The target is shikimate kinase from Vibrio.

Target sequence: MANRTLIFGNIGAGKSALAIKVSSITGQKHIELDELAWHDEQHSIAEKMQFLSSELQHLNTSGNWVAEGVFGQSLSKLMVKTTQVIFLDMPLLVCLNQLDKRYRNKLHVSDLERQKLWARSYYQRETANSYAYHNELFDRFSGHKIRISDAKSLKEFCTKLDRTKNAHNLTLID

Starting minibinder sequence: SEEIIMEILGEAWGLIDTLEGVDTLSAEQAERMKAEIDYLISILDGIPSETAEKLKQVLKALKKVVEEKKDAGESS

Structure prediction before any mutation:
Amino acid sequence: MANRTLIFGNIGAGKSALAIKVSSITGQKHIELDELAWHDEQHSIAEKMQFLSSELQHLNTSGNWVAEGVFGQSLSKLMVKTTQVIFLDMPLLVCLNQLDKRYRNKLHVSDLERQKLWARSYYQRETANSYAYHNELFDRFSGHKIRISDAKSLKEFCTKLDRTKNAHNLTLID
Amino acid sequence: SEEIIMEILGEAWGLIDTLEGVDTLSAEQAERMKAEIDYLISILDGIPSETAEKLKQVLKALKKVVEEKKDAGESS
């Protein structure tokens, strides 16, 4: 009953918040991709990539985890051991509003506008961190897969997850 | 800014994986990859951070590898 969940989607879609929620309900270890990328700020880019590659190989061999983020083409390497994917396919306006709420008074105006531009370009890019690529990965995945496209569906997913955990806990309580 | 840098790190990592998996590139493949790399560099140019500068250096080095693999295909 290993649960290896991969969450992907646009910047500002709420991937980290969903991963935290999944982890708190299911006990899956939350893998923070930004922490992996910045494990040691003194490392060169090549050293960061080597560390990430080693950590991803470890994740592919064992454990219960929920990972979120964007690893581009390397996501396909994780899919072999992934048991569930969640495409957090939130509307662009939701993503933009969440970026505004989170950063409006915390980032330079130019930095916030850059993030919003990156979020808007998600649908036109053809790179490994794009709607086209994420949609293709989702379509090809043969395991359990969930597309969440609005706040109502997100809430319903979390409620269902809570019910399953509670029923499971009652069964397993010694 | 760190979220964009992390996404571009993932893009660069994917490019490295692709380049390690091939001996040569066609002219068309090389042009597409160089255009992608140039776009990523242009996004990083707007970010005043040491990590963004380091990542730009990696991307510039990857452009050279793309050109080398194109040249190897033309020489074969």

All structures and binding outcomes described here are computed predictions, not experimental measurements.

## Round 1: Position 9

What happens when the binder's Leu9, in helix 1, changes to Tyr?

Predicted binding is weaker, so the starting design remains the reference, the best design so far. Leu9 rests against the target's Ile45 and Met49, whereas the Tyr variant cannot be placed with confidence. A bulky ring with a polar tip may suit this hydrophobic patch poorly.

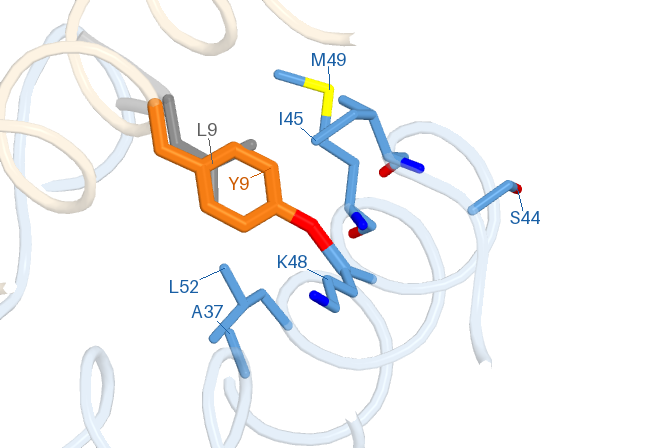
Leu9 to Tyr, with the old side chain in gray, the new one in orange, and target residues including Ile45, Lys48 and Met49 in blue. Dashes in these pictures mark polar contacts in a single prediction; the text follows the consensus of the predictions, so the two can differ.

## Round 2: Positions 11, 14 and 57

How does the binder fare with Glu11 to Gln, Gly14 to Ser and Gln57 to Glu?

It underperforms in silico, and the reference stays. Glu11 hydrogen-bonds to the target's Thr127–Asn129 loop, while Gly14 only grazes the target and Gln57 makes no steady contact. The variant has no reliable pose. Losing Glu11's charge is a plausible cause, but the edits cannot be separated.

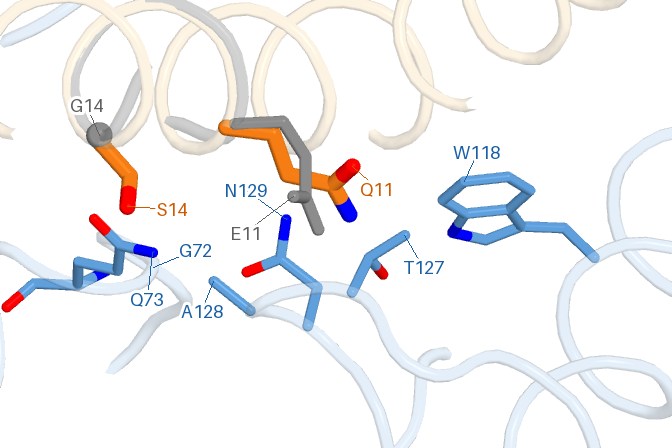
Glu11 to Gln and Gly14 to Ser, overlaid on the reference pose near target Gln73, Thr127, Ala128 and Asn129.

## Round 3: Positions 2, 3 and 55

What follows from Glu2 to Gln, Glu3 to Phe and Leu55 to Ser in the binder?

The variant is a poorer predicted binder and is dropped. In the reference, Glu2 brushes target Trp38, Glu3 lies against target Ile11, and Leu55 in helix 3 meets target Ile45. A small, polar Ser could give up that hydrophobic contact, though the variant's placement is too uncertain to tell.

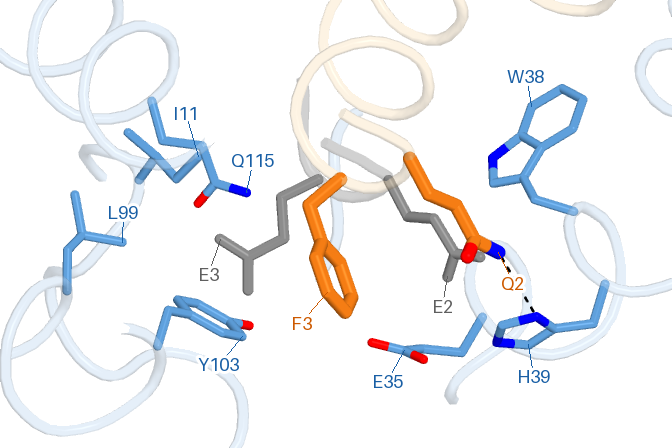
Glu3 to Phe and Glu2 to Gln, near target Ile11, Glu35 and Trp38.

## Round 4: Positions 7 and 17

Do the binder edits Glu7 to Val and Asp17 to Ser help or hurt?

They are expected to reduce affinity, and neither is kept. Glu7 hydrogen-bonds to target Trp118 and forms a salt bridge with target Arg125, while Asp17 pairs with target Lys77. No dependable pose emerges for the variant, perhaps because both carboxylates are gone.

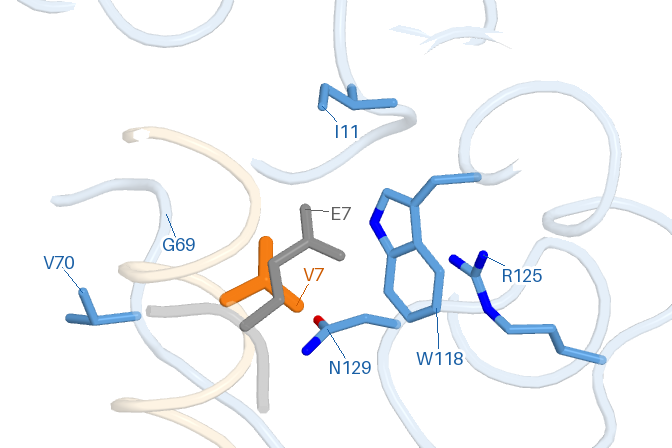
Glu7 to Val, among target Val70, Trp118, Arg125 and Asn129.

## Round 5: Position 39

What does Tyr39 to Phe, in the binder's helix 2, do?

Predicted binding is far stronger, and this becomes the reference. Tyr39 lies against target Trp118; Phe keeps that contact and adds target Ser121. Only a hydroxyl is removed, which suggests that a wholly nonpolar ring settles better here. Elsewhere, binder Ile43 gains a backbone hydrogen bond to target Arg114, although binder Glu7 loses its salt bridge.

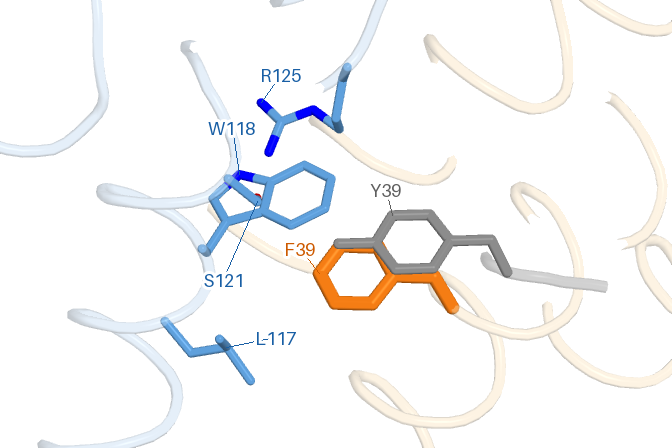
Tyr39 to Phe, beside target Leu117, Trp118, Ser121 and Arg125.

## Round 6: Positions 2 and 3

How do Glu2 to Leu and Glu3 to Tyr affect the binder?

Predicted binding is about the same, so the reference stands. Leu2 still touches target Trp38 and removes a negative charge near target Glu35. Tyr3 removes another near target Asp34, but trades a salt bridge with target Lys15 for a hydrogen bond. The gains and losses may cancel.

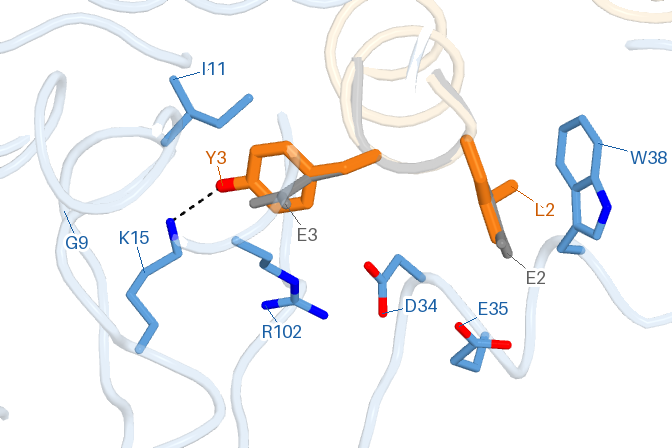
Glu3 to Tyr and Glu2 to Leu, near target Lys15, Asp34, Glu35 and Trp38.

## Round 7: Positions 2 and 7

What if the binder takes Glu2 to Lys and Glu7 to Asp?

The pair is expected to enhance affinity, and both edits enter the reference. Lys2 turns a like-charge encounter with target Glu35 into a salt bridge. The shorter Asp7 preserves hydrogen bonds to target Trp118 and Asn129, though it sits near the target's negative Asp34. The charge reversal seems the likelier source of the gain, but it is not tested alone.

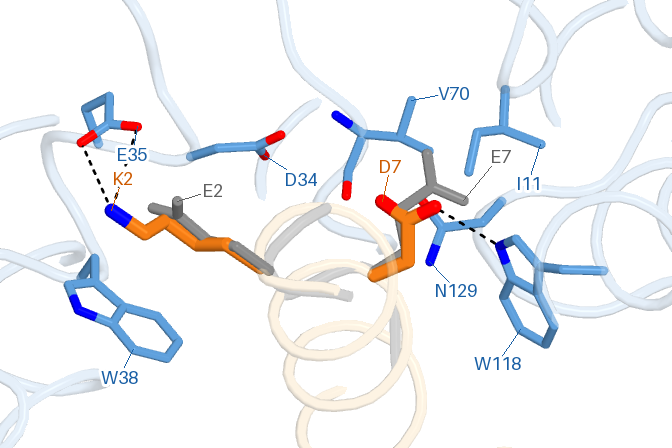
Glu7 to Asp and Glu2 to Lys, with target Asp34, Glu35, Trp118 and Asn129.

## Round 8: Positions 4 and 40

Where do Ile4 to Leu and Leu40 to Glu leave the binder?

It outperforms the reference in silico and replaces it. Leu4 stays against target Arg114, Gln115 and Trp118 but leaves target Ile11. Glu40 touches Trp118 as Leu did, presumably through its carbon stem. Binder Glu11 gains contact with the same ring while losing a hydrogen bond to target Asn129. These mixed changes do not clearly explain the improvement.

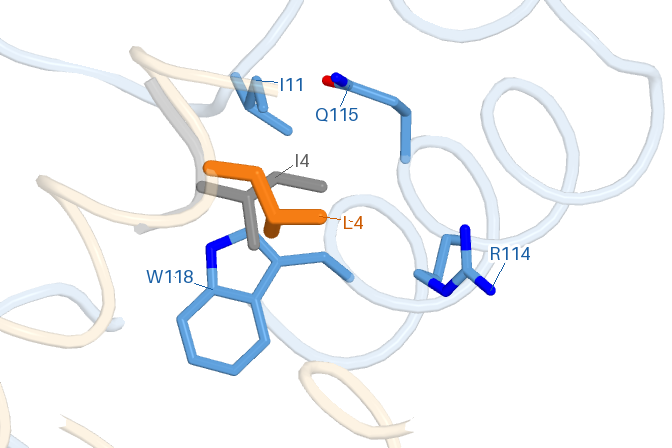
Ile4 to Leu, with target Ile11, Arg114, Gln115 and Trp118.

## Round 9: Position 50

What is the effect of Glu50 to Lys in the binder's helix 3?

Modelled binding is essentially unchanged, and the edit is not adopted. Glu50 makes a backbone hydrogen bond to target Glu41, which Lys50 only skims. The charges are now opposite, yet no salt bridge forms.

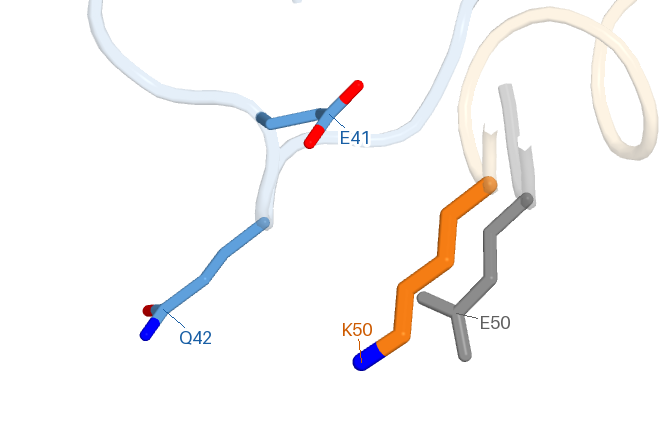
Glu50 to Lys, beside target Glu41 and Gln42.

## Round 10: Positions 6 and 39

How does the binder respond to Met6 to Phe and Phe39 to Glu?

It is far less likely to bind, by the model, and the reference holds. Met6 fits against target Asp34, Trp38 and Val70, and Phe39 against target Leu117, Trp118 and Ser121. A rigid ring may crowd the first site, and a charge may suit the second poorly. Without a trustworthy pose for the variant, either could be responsible.

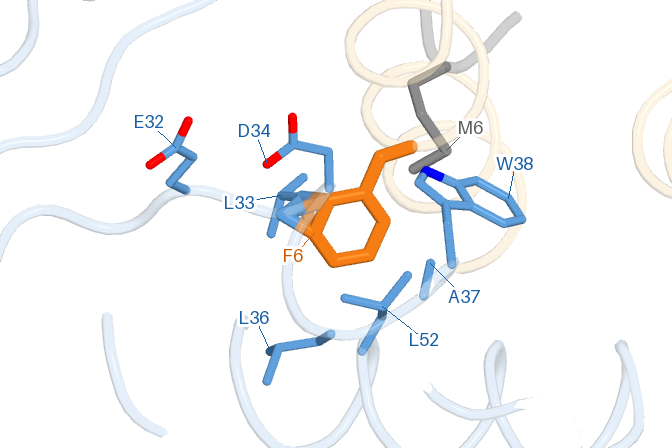
Met6 to Phe, near target Asp34, Ala37 and Trp38.

## Round 11: Positions 9 and 39

What comes of pairing Leu9 to Phe with Phe39 to Leu in the binder?

Predicted binding weakens, and both edits are discarded. Phe9 keeps Leu's contacts and also reaches target Ala37, Trp38 and Phe71. Leu39, however, hardly meets the target's Leu117, Trp118 and Ser121. That loss may outweigh the added contacts, or a ring at position 9 may itself be unfavorable, as round 1 suggests.

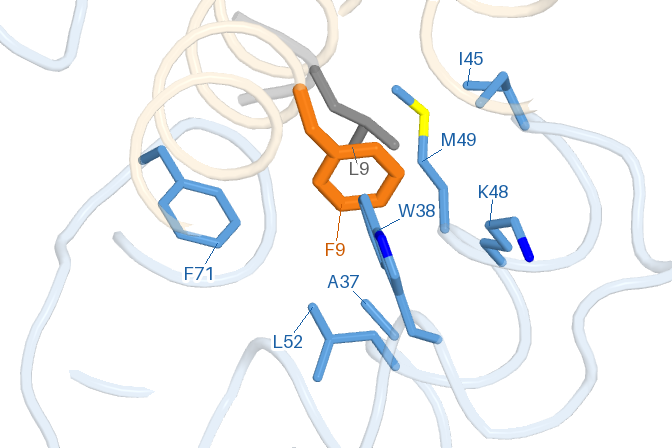
Leu9 to Phe, among target Trp38, Ile45, Met49 and Phe71.

## Round 12: Positions 14 and 55

What do Gly14 to Asn and Leu55 to Gln do to the binder?

They make it a much poorer predicted binder, so the reference is retained. Where Gly14 grazes target Gln73, Asn leans on target Ala128, and neighboring binder Trp13 loses touch with target Ser53 and Ser74. Gln55 largely gives up Leu's contact with target Ile45. Crowding beside helix 1 and lost hydrophobic packing could both contribute.

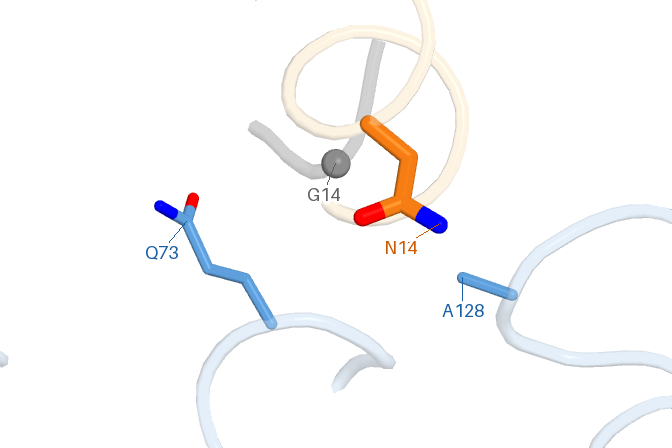
Gly14 to Asn, with target Gln73 and Ala128.

## Round 13: Positions 14, 50 and 54

How does a binder carrying Gly14 to Ala, Glu50 to Lys and Lys54 to Gln compare?

By the model it is more likely to bind, and all three edits join the reference. Ala14 makes fuller contact with target Gln73, and Ala generally favors a helix more than Gly does. Lys50 retains the backbone hydrogen bond to target Glu41. Gln54 stays on target Ile45 but loses hydrogen bonds to the backbone of target Glu41 and Gln42. Since Lys50 alone is neutral in round 9, the other edits probably matter more.

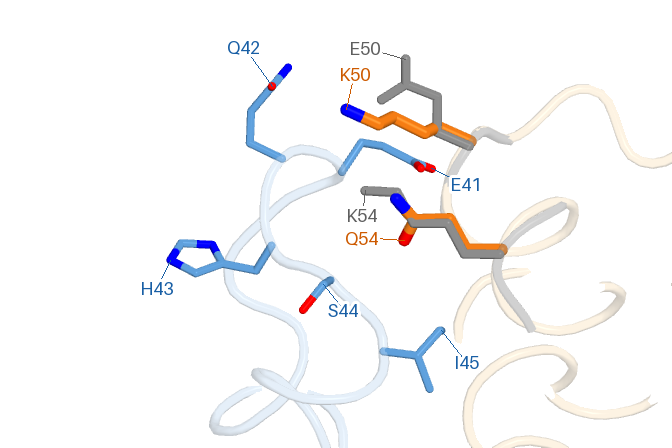
Lys54 to Gln and Glu50 to Lys, near target Glu41, Gln42 and Ile45.

## Round 14: Positions 5 and 14

What results from Ile5 to Thr and Ala14 to Ile in the binder's helix 1?

Predicted binding is far weaker, and neither edit is carried forward. Thr5 still meets target Trp38, but offers less hydrophobic surface. Ile14 contacts target Gly72 and Ala128 instead of Gln73. Ser, Asn and Ile at position 14 all appear in losing variants, hinting at a preference for something small and nonpolar, though each comes with other edits.

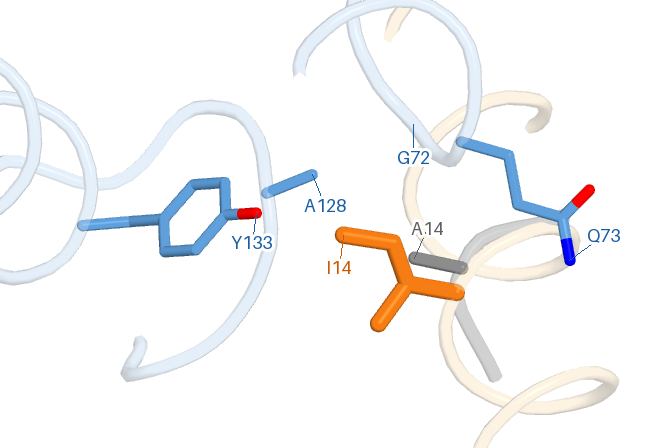
Ala14 to Ile, near target Gly72, Gln73 and Ala128.

## Round 15: Positions 9 and 54

Does the binder gain or lose from Leu9 to Trp and Gln54 to Ser?

It underperforms in silico, leaving the reference in place. Trp9 extends Leu's contacts to target Ala37, Leu52 and Phe71, while the short Ser54 scarcely reaches target Ile45. Either edit may be costly, but again a larger ring at position 9 adds contacts in a variant that fares worse.

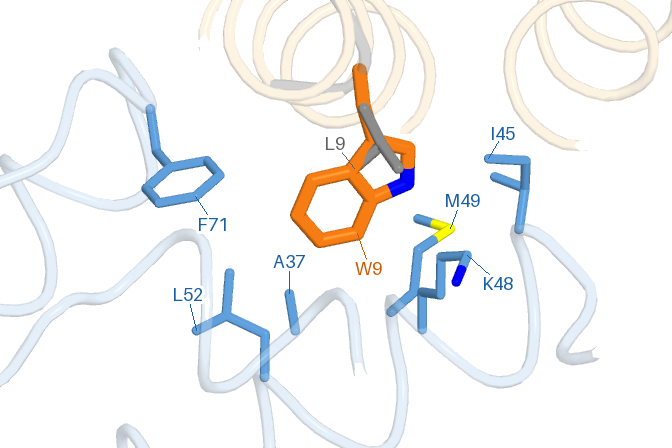
Leu9 to Trp, among target Ile45, Met49, Leu52 and Phe71.

## Round 16: Position 50

What happens with the binder edit Lys50 to Arg?

The two designs perform about equally in silico, so Lys stays. Both residues make a backbone hydrogen bond to target Glu41. A contact through the backbone may explain why Glu, Lys and Arg all serve similarly here.

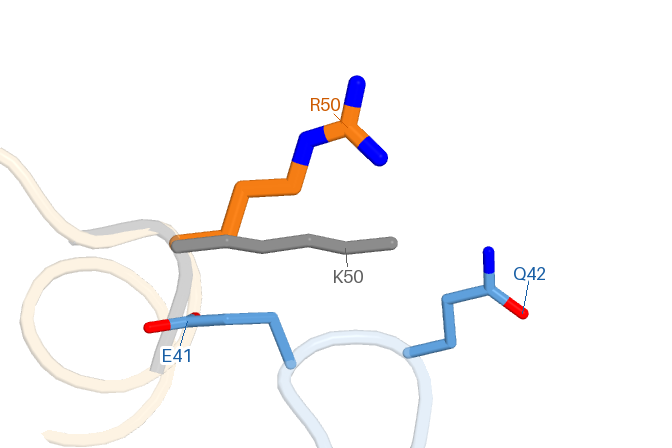
Lys50 to Arg, beside target Glu41 and Gln42.

## Round 17: Positions 5 and 11

How do Ile5 to Glu and Glu11 to Ala change the binder's prospects?

The edits are expected to reduce affinity and are set aside. Glu5 remains against target Trp38 but brings a charge to a hydrophobic contact. Ala11 loses Glu's salt bridge with target Arg125 and its hydrogen bonds to the target's Thr127–Asn129 loop. Together with round 2, this suggests that the carboxylate matters, although neither round isolates it.

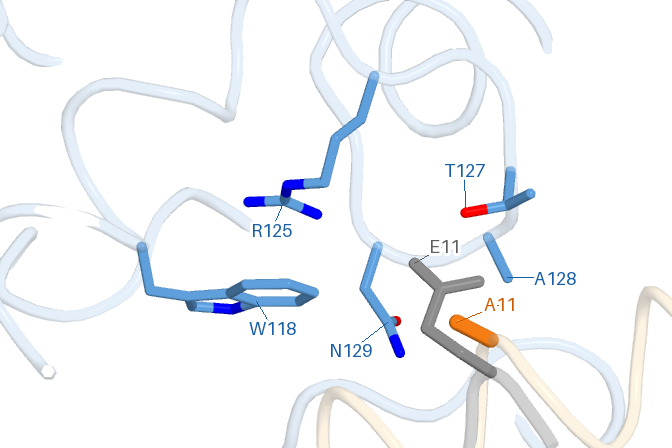
Glu11 to Ala, with target Arg125, Thr127, Ala128 and Asn129.

## The best design and what the target favors

The round 13 design is the best overall, a far better predicted binder than the start, with a confidently modelled interface. It carries Glu2 to Lys, Ile4 to Leu, Glu7 to Asp, Gly14 to Ala, Tyr39 to Phe, Leu40 to Glu, Glu50 to Lys and Lys54 to Gln.

Final sequence: SKELIMDILGEAWALIDTLEGVDTLSAEQAERMKAEIDFEISILDGIPSKTAEQLKQVLKALKKVVEEKKDAGESS

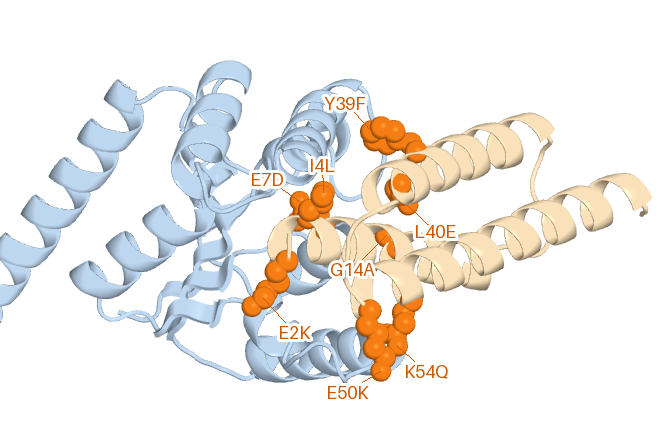
The final complex, with the target in pale blue, the binder in pale orange, and side chains that differ from the start as orange spheres.

The predictions favor covering two hydrophobic areas of the target. Around target Trp118 sit binder Leu4, Ile8 and Phe39, the last being the only improvement traced to a single edit. Across target Trp38, Ile45 and Met49 lie binder Ile5, Met6, Leu9, Trp13, Ile16, Leu55 and Val58.

Among polar contacts, they favor acidic side chains at binder positions 7 and 11, facing target Trp118 and the Arg125–Asn129 loop, and probably a positive one at position 2, opposite target Glu35. Ala appears to suit binder position 14, while position 50 accepts either charge.

The predictions argue against aromatic rings at binder position 9, anything larger than Ala at 14, polar replacements at 5 and 55, losing the ring at 39, and removing the acids at 7 and 11. Most of these cautions are inferred from combined edits; only Tyr at position 9 is shown to weaken predicted binding on its own.